A tryptophan on a β-strand is the landmark of this site, with hydrophobic residues, arginines and glutamates on the helices and loops around it. The target is a BTB domain-containing protein from Caenorhabditis remanei, possibly just one domain of it, and the binder is a helical minibinder of 74 residues.

Target sequence: MGAPNQYDKPTDTTDVILIVGSRKFYLSRQWFTDRVPVLVLMHQDPRMEIWIGCERAGPELFLGFLHCLDRLDVINEDNAIGILRWAERFECKIVLDQIEQFFLNSSQKNATEKLKIAMEYKFLELQRQILNNIKSAEEFWETLPVSLTEQQKIEIARMVHEHSERESGGS

Starting binder: MEKELDRLIKEALKEKDSKKRNEIMKKIYDLVEENVDVDDPEAVEKARKIFEKHGNRFLKKFFKAIIREKREER

The predicted pose of the binder on its target:
Amino acid sequence: MGAPNQYDKPTDTTDVILIVGSRKFYLSRQWFTDRVPVLVLMHQDPRMEIWIGCERAGPELFLGFLHCLDRLDVINEDNAIGILRWAERFECKIVLDQIEQFFLNSSQKNATEKLKIAMEYKFLELQRQILNNIKSAEEFWETLPVSLTEQQKIEIARMVHEHSERESGGS
Amino acid sequence: MEKELDRLIKEALKEKDSKKRNEIMKKIYDLVEENVDVDDPEAVEKARKIFEKHGNRFLKKFFKAIIREKREER
């Protein structure tokens, strides 16, 4: 049985409506701002509709983001990146942390894919986990995403090279 | 495109009817999608500054989302 979708219809407490494409999400301002930084919803209008994206922004992914705010376990390989984008857009640490935990514990993405995500979204624990699991300099170069800045690549390479030599030389 | 984008953003910030404001926001979305080359850093930076000059955090994140969506389609 799937999680209830309590956002699809207005209730007595609905005082904001978020719109993604043609889909409306009926929310309490207090509920939403208690879980998400208030800067997004600091409008004073008594009944507010806010268009926040087209169909391409992913209304099902926005629903997944709302479920994460309710602490439902909905994150999977197919929706993690989409939910992550909504969490970043709303600067929502609660959901950002859940996404990082998914990549730390559950995701089947390879080390290069995970490292690219970790560098882009500044998931420091995920960065550390990936780099600590690299066993050789050759594996490091195969893991390194091409999208990193030159300075980031240099710093990561030095840390991994020194770690690899310490394990080899220190044994 | 910069002048029209700035005019639409000002219009959206002044509009009190949320449904009319949403239609303006859709026009803003289309203008950025159709006219901003995401591979041209100067074009992206010019547009970003127009979105940010009003100090509105919703608009700042709205622009960032548009650019990210365009980059993923490429």
């Amino acid at each position: 049985m799937g999680a209830p979708n309590q956002y699809d219809k207005p209730t007595d407490t609905t005082d904001v409506i978020l719109i993604v494409g043609s889909r409306k999400f009926y929310l309490s301002r207090q509920w939403f701002t208690d879980r998400v930084p208030v800067l997004v919803l600091m409008h004073q209008d008594p009944r507010m509709e806010i268009w926040i994206g087209c169909e391409r922004a992913g209304p099902e992914l926005f629903l997944g983001f709302l479920h994460c705010l309710d602490r439902l376990d909905v994150i999977n390989e197919d929706n993690a990146i989409g939910i992550l984008r909504w969490a970043e857009r709303f600067e929502c640490k609660i959901v950002l942390d859940q996404i990082e935990q998914f990549f730390l514990n559950s995701s089947q993405k390879n080390a290069t894919e995970k490292l690219k995500i970790a560098m882009e979204y500044k998931f420091l624990e995920l960065q550390r986990q990936i780099l600590n699991n690299i066993k050789s300099a050759e594996e490091f170069w195969e893991t390194l995403p091409v999208s990193l800045t030159e300075q980031q690549k240099i710093e990561i390479a030095r840390m991994v090279h020194e770690h690899s030599e310490r394990e080899s030389g220190g044994s | 495109m910069e002048k029209e984008l700035d005019r639409l953003i000002k219009e959206a910030l002044k509009e009190k009817d949320s449904k009319k404001r949403n239609e303006i926001m859709k026009k803003i979305y289309d203008l950025v999608e159709e006219n901003v080359d995401v591979d041209d850093p100067e074009a992206v930076e010019k547009a970003r500054k127009i979105f940010e000059k009003h100090g509105n955090r919703f608009l700042k994140k709205f622009f960032k989302a548009i650019i990210r969506e365009k980059r993923e389609e490429r």

Every structure here is predicted, and every verdict on binding comes from scoring those models, with nothing measured. Each step makes replacements in the incumbent, the highest-scoring binder so far. Residues belong to the binder unless identified as the target's.

## Step 1: Positions 22, 25 and 29

How does the starting binder fare with Asn22→Ser/Met25→Arg/Tyr29→Phe, all in helix 2?

Prediction: It scores far below the incumbent, and no reliable pose emerges. In the starting design, Asn22 rests against target Trp51 and hydrogen-bonds to its backbone, while Met25 only grazes that residue. Tyr29 contacts target Trp51 and Cys54 and hydrogen-bonds to target Arg56. Serine may be too short to stand in for asparagine, and phenylalanine lacks tyrosine's hydroxyl, but the effects cannot be separated.

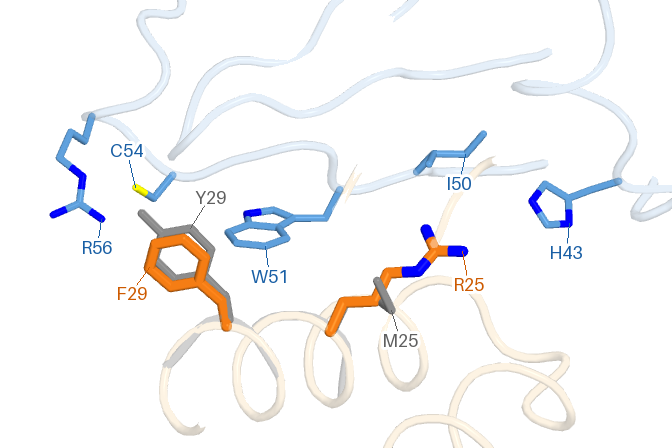
Tyr29→Phe and Met25→Arg are overlaid on the earlier pose, with old side chains gray, new ones orange and target residues, including Trp51, Cys54 and Arg56, blue. Here and below, any dashes link polar atoms that lie close in one sampled model; the description keeps to bonds found in a majority of the models.

## Step 2: Positions 29, 61 and 69

What follows from Tyr29→Phe/Lys61→Phe/Glu69→Asp, spanning helices 2 and 4?

Prediction: The variant is inferior by the score. Phe29 keeps the old packing without the hydrogen bond to target Arg56. Phe61 gains hydrophobic neighbours in target Leu39, Ile52 and Phe90, but the salt bridges from Lys61 and Arg57 to target Glu91 both disappear. Asp69 pairs with target Arg89 instead of Arg56. The added packing apparently fails to repay the lost polar contacts.

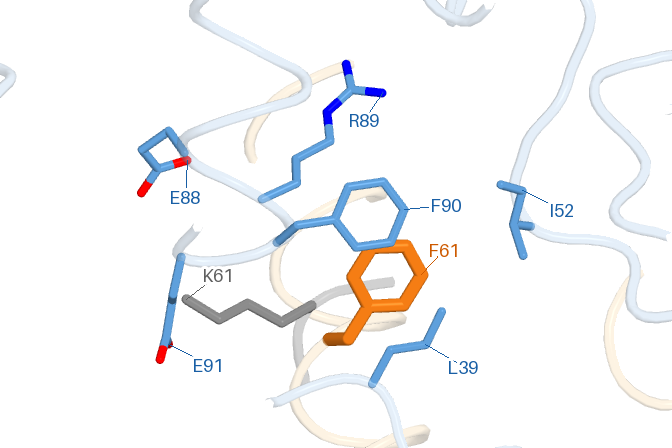
Lys61→Phe is shown with target Leu39, Ile52, Arg89, Phe90 and Glu91.

## Step 3: Positions 22 and 57

What does Asn22→Leu/Arg57→Pro do in helices 2 and 4?

Prediction: Binding is expected to be much weaker, and the binder cannot be placed with confidence. Leucine's side chain cannot reproduce the hydrogen bond from Asn22 to the backbone of target Trp51. Proline cannot make the salt bridge from Arg57 to target Glu91, and may also disturb the helix.

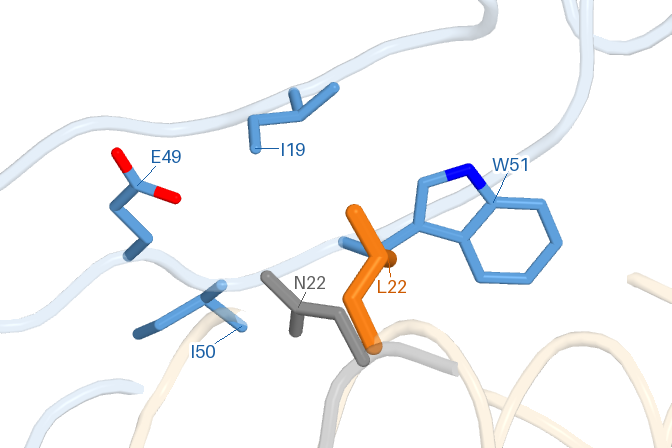
Asn22→Leu is superimposed on the earlier pose beside target Glu49, Ile50 and Trp51.

## Step 4: Positions 29, 33 and 72

How does Tyr29→Asp/Glu33→Trp/Glu72→Asp, in helices 2 and 4, compare?

Prediction: It scores above the incumbent and takes its place. Asp29 still touches target Trp51 and forms a salt bridge with target Arg56, where tyrosine offered a hydrogen bond. Trp33 packs against that arginine in place of glutamate's salt bridge. Asp72 preserves the ion pair with target Arg85, while Glu73 loses its contacts with target Arg56. An acid and an aromatic ring plausibly suit arginine's charged, flat tip, though the gain belongs to the three replacements together.

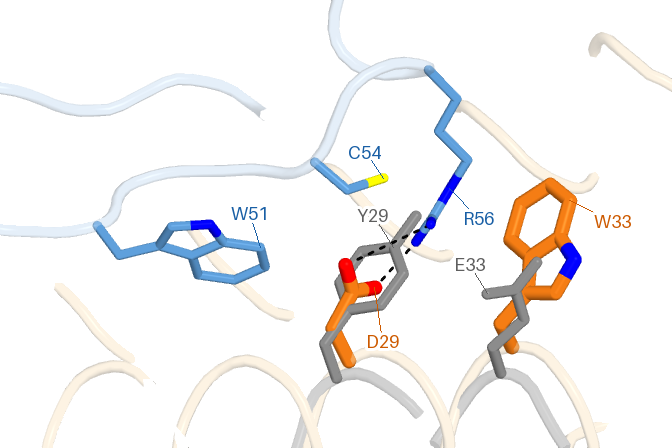
Tyr29→Asp and Glu33→Trp appear with target Trp51, Cys54 and Arg56.

## Step 5: Positions 16 and 72

What happens with Lys16→Leu/Asp72→Tyr, in a loop and helix 4?

Prediction: The score falls far below the incumbent's, with no dependable pose. Lys16 only brushes target Arg47, whereas Asp72 forms a salt bridge with target Arg85. Exchanging that acid for a bulky neutral ring seems the likelier cause.

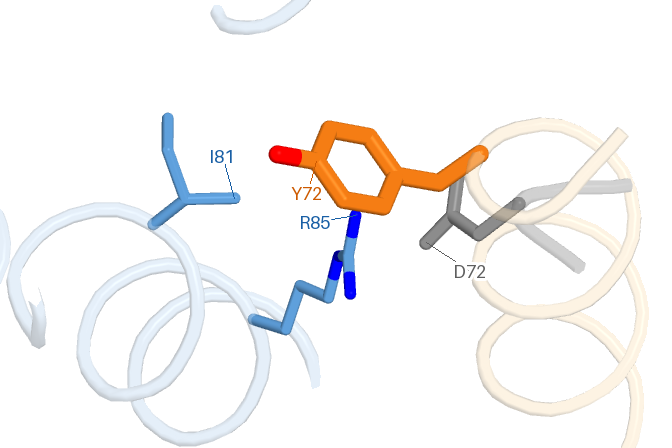
Asp72→Tyr is drawn with target Ile81 and Arg85.

## Step 6: Positions 22, 26 and 29

How does helix 2 respond to Asn22→Gln/Lys26→Ile/Asp29→Asn?

Prediction: The variant is greatly inferior by the score, and its placement is uncertain. All three original residues touch target Trp51. Glutamine keeps the amide but lengthens its reach, isoleucine substitutes a short branched chain for a flexible one, and asparagine removes the charge that pairs with target Arg56. Any of these could contribute.

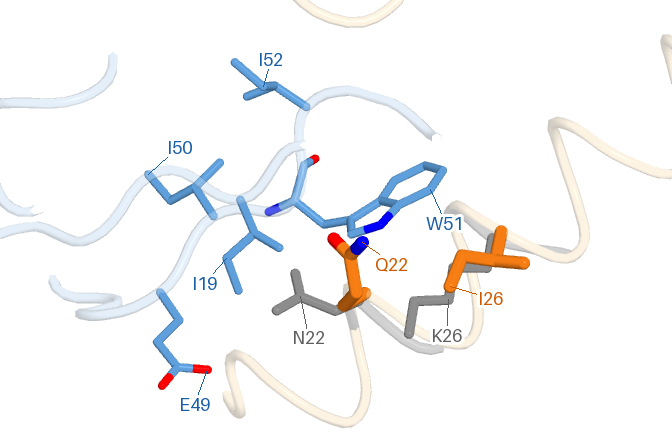
Asn22→Gln and Lys26→Ile are laid over the earlier pose near target Glu49, Ile50, Trp51 and Ile52.

## Step 7: Positions 66 and 71

What comes of Ile66→Val/Arg71→Glu in helix 4?

Prediction: This variant is predicted to bind more tightly and becomes the incumbent. Position 66 only skims target Arg56 before and after, and position 71 has no stable target contact in either form. Lys61 even loses a salt bridge with target Glu88, so the contacts do not explain the gain.

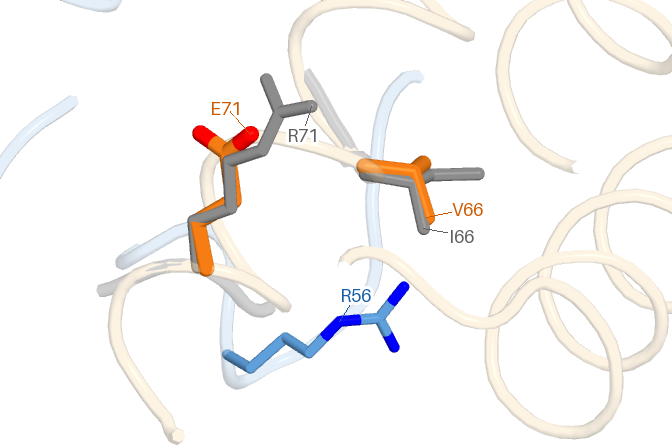
Ile66→Val and Arg71→Glu are shown with target Arg56.

## Step 8: Positions 21, 32 and 60

Where does Arg21→Lys/Val32→Ile/Lys60→Leu, in helices 2 and 4, leave the design?

Prediction: It is superior by the score, and all three replacements carry forward. Arg21 hardly reaches target Met48, but Lys21 lies against target Met42 and His43 and hydrogen-bonds to the backbone of the methionine. Positions 32 and 60 make no lasting target contact.

Elsewhere, Leu13 now meets target Met42, Arg57 meets target Leu41, and Asn56 hydrogen-bonds to that leucine's backbone. Phe58 leaves target Ile52, and Lys64 loses its salt bridge with target Glu88. Closer engagement of the target helix carrying Leu41 and Met42 probably underlies the gain, although no replacement is tested alone.

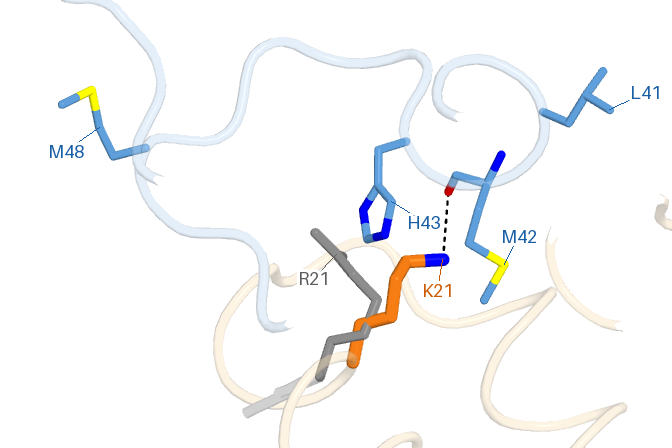
Arg21→Lys appears beside target Leu41, Met42, His43 and Met48.

## Step 9: Positions 58, 61 and 72

What is the effect of Phe58→Thr/Lys61→His/Asp72→Glu in helix 4?

Prediction: The result scores far below the incumbent. Phe58 covers target Val38, Leu39 and Met42, while the smaller threonine touches target Leu41 and hydrogen-bonds to the backbone of target Val38. His61 gives up lysine's salt bridge with target Glu88, present in this incumbent, and hydrogen-bonds to target Glu91. Glu72 retains the ion pair with target Arg85. Leu13 and Lys21 also lose target Met42, suggesting that this hydrophobic patch is left poorly covered.

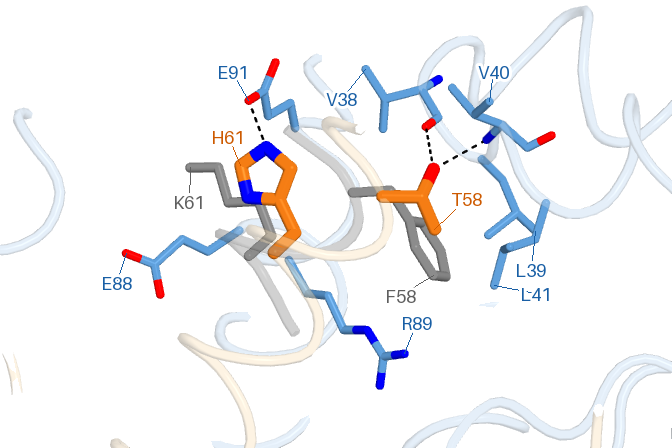
Phe58→Thr and Lys61→His are drawn with target Val38, Leu39, Leu41, Glu88 and Glu91.

## Step 10: Positions 65 and 72

How does Ala65→Trp/Asp72→Glu, also in helix 4, perform?

Prediction: Much weaker binding is predicted. Ala65 touches target Arg89, and tryptophan extends this to target Ala57, Arg85 and Trp86. Glu72 keeps the salt bridge with target Arg85, and Lys61 gains one with target Glu91. Yet Leu13 and Lys21 again let go of target Met42. The large ring may shift the binder, though a cost from Glu72 cannot be excluded.

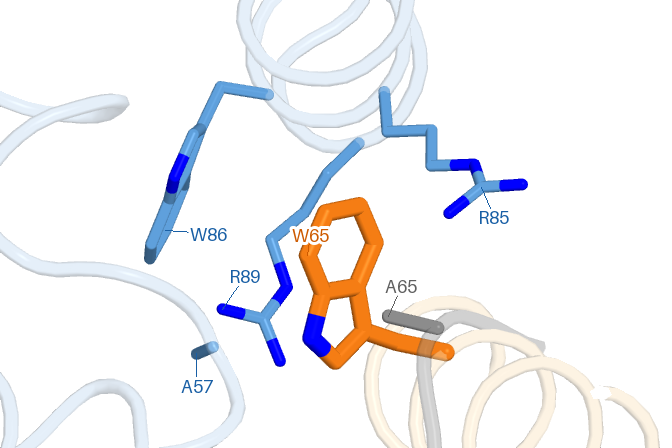
Ala65→Trp is shown among target Ala57, Arg85, Trp86 and Arg89.

## Step 11: Positions 13, 25 and 69

What results from Leu13→Ala/Met25→Leu/Glu69→Arg, across helices 1, 2 and 4?

Prediction: By the score it is far inferior, and no trustworthy pose is found. In the incumbent, Leu13 contacts target Met42, Met25 contacts target Trp51, and Glu69 forms a salt bridge with target Arg56. Reversing that charge probably brings repulsion, while the other two replacements may loosen the packing.

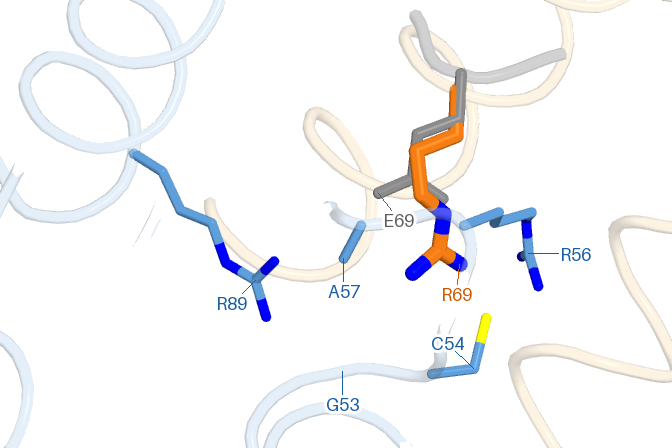
Glu69→Arg is overlaid on the earlier pose with target Arg56, Ala57 and Arg89.

## Step 12: Positions 22 and 59

How does Asn22→Lys/Leu59→Glu, in helices 2 and 4, fare?

Prediction: It scores far below the incumbent, without a credible pose. Asn22 by now hydrogen-bonds to the backbone of both target Glu49 and Trp51. Its amide can donate and accept hydrogen bonds, whereas lysine's amine only donates. Glu59 would also put a charge where leucine packs against target Met42.

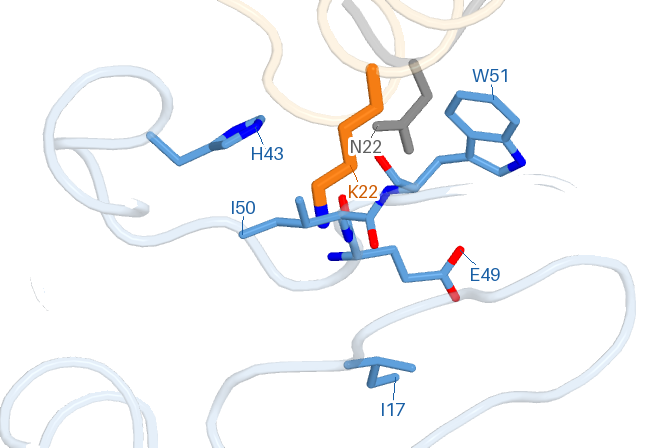
Asn22→Lys is placed on the earlier pose next to target Glu49, Ile50 and Trp51.

## Step 13: Positions 58, 69 and 72

What does Phe58→His/Glu69→Ala/Asp72→Leu do in helix 4?

Prediction: The variant is predicted to bind more weakly. His58 keeps target Leu39 and picks up target Leu41, but loses target Val38 and Met42. Ala69 and Leu72 scarcely reach target Arg56 and Arg85, ending both salt bridges. Leu13 and Lys21 leave target Met42, with the lysine now near the like-charged target Arg47, to which Asn22 gains a hydrogen bond. Both hydrophobic cover and charge pairing appear to suffer.

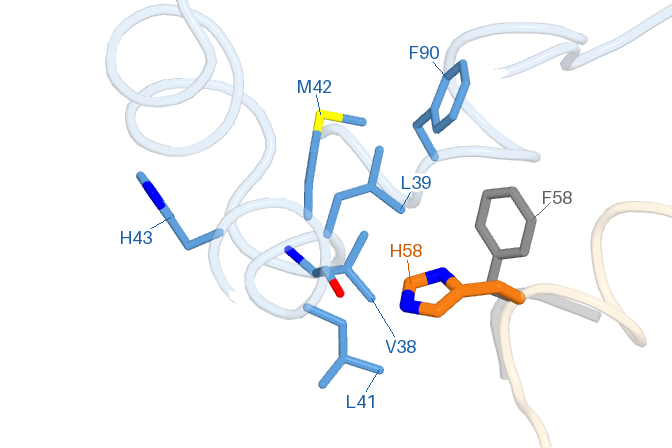
Phe58→His appears with target Val38, Leu39, Leu41 and Met42.

## Step 14: Positions 26 and 72

How does Lys26→Leu/Asp72→Gln, in helices 2 and 4, compare?

Prediction: Its score lies far below the incumbent's. Leu26 packs against target Trp51 as lysine does, and Gln72 turns the salt bridge with target Arg85 into a hydrogen bond. Lysine may offer the tryptophan a cation–π attraction that leucine lacks, but these modest contact changes do not fully explain so large a drop.

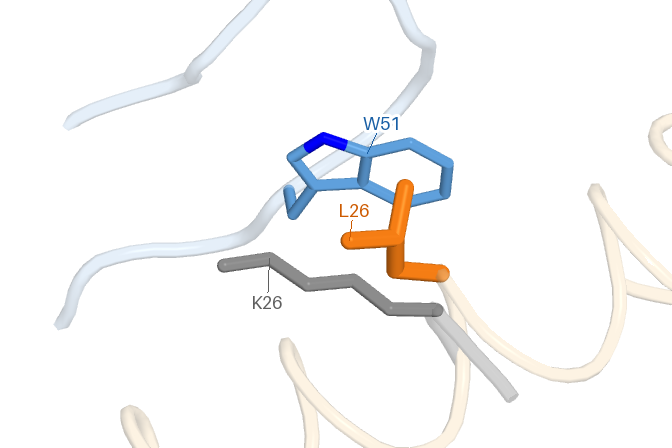
Lys26→Leu is shown beside target Trp51.

## Step 15: Positions 26 and 59

What happens with Lys26→Tyr/Leu59→Lys, in helices 2 and 4?

Prediction: Binding is computed to be much weaker, and the pose is unresolved. Tyrosine puts a rigid ring where Lys26 lies along target Trp51, and Lys59 brings a charge to the contact with target Met42. Variants with either charge at 59 do badly, which suggests a need for a nonpolar residue, though each also changes helix 2.

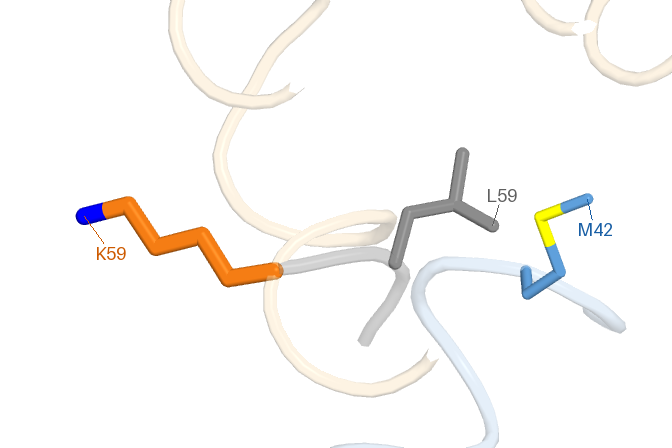
Leu59→Lys is superimposed on the earlier pose near target Met42.

## The resulting binder

The best design overall comes from step 8 and carries Arg21→Lys/Tyr29→Asp/Val32→Ile/Glu33→Trp/Lys60→Leu/Ile66→Val/Arg71→Glu/Glu72→Asp. It scores far above the starting binder, and its interface is predicted with confidence.

Final binder: MEKELDRLIKEALKEKDSKKKNEIMKKIDDLIWENVDVDDPEAVEKARKIFEKHGNRFLLKFFKAVIREKEDER

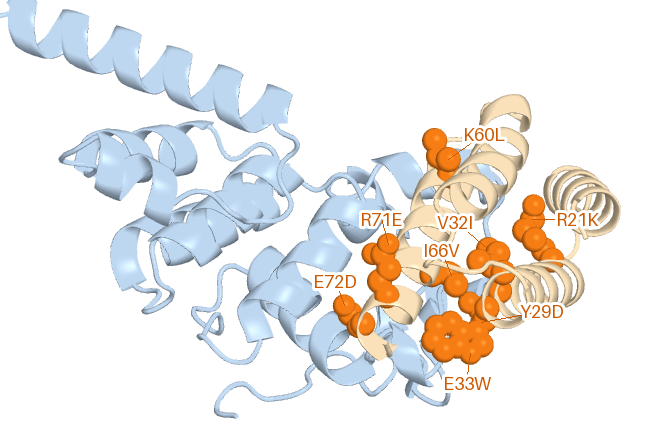
The final complex has the target in pale blue, the binder in pale orange and side chains that differ from the start as orange spheres.

## What this target wants

Since the replacements come in groups, preferences at single positions are inferences. Along the strand bearing target Trp51, the predictions favor Asn22 for backbone hydrogen bonds, with Met25, Lys26 and Phe62 around the tryptophan. Every variant that replaces Asn22 loses a reliable pose.

At the patch formed by target Val38, Leu39 and Met42, they favor hydrophobic Leu13, Phe58 and Leu59, with Lys21 and Asn56 bonding to nearby target backbone. They also favor complementary charges: acids at 29 and 69 with Trp33 for target Arg56, Asp72 for target Arg85, and basic residues at 57 and 61 for target Glu91 and Glu88.

The models argue against polar or charged residues at 58 and 59, against neutralizing or reversing those acids, and against a bulky ring at 61 or 65, even when it adds contacts.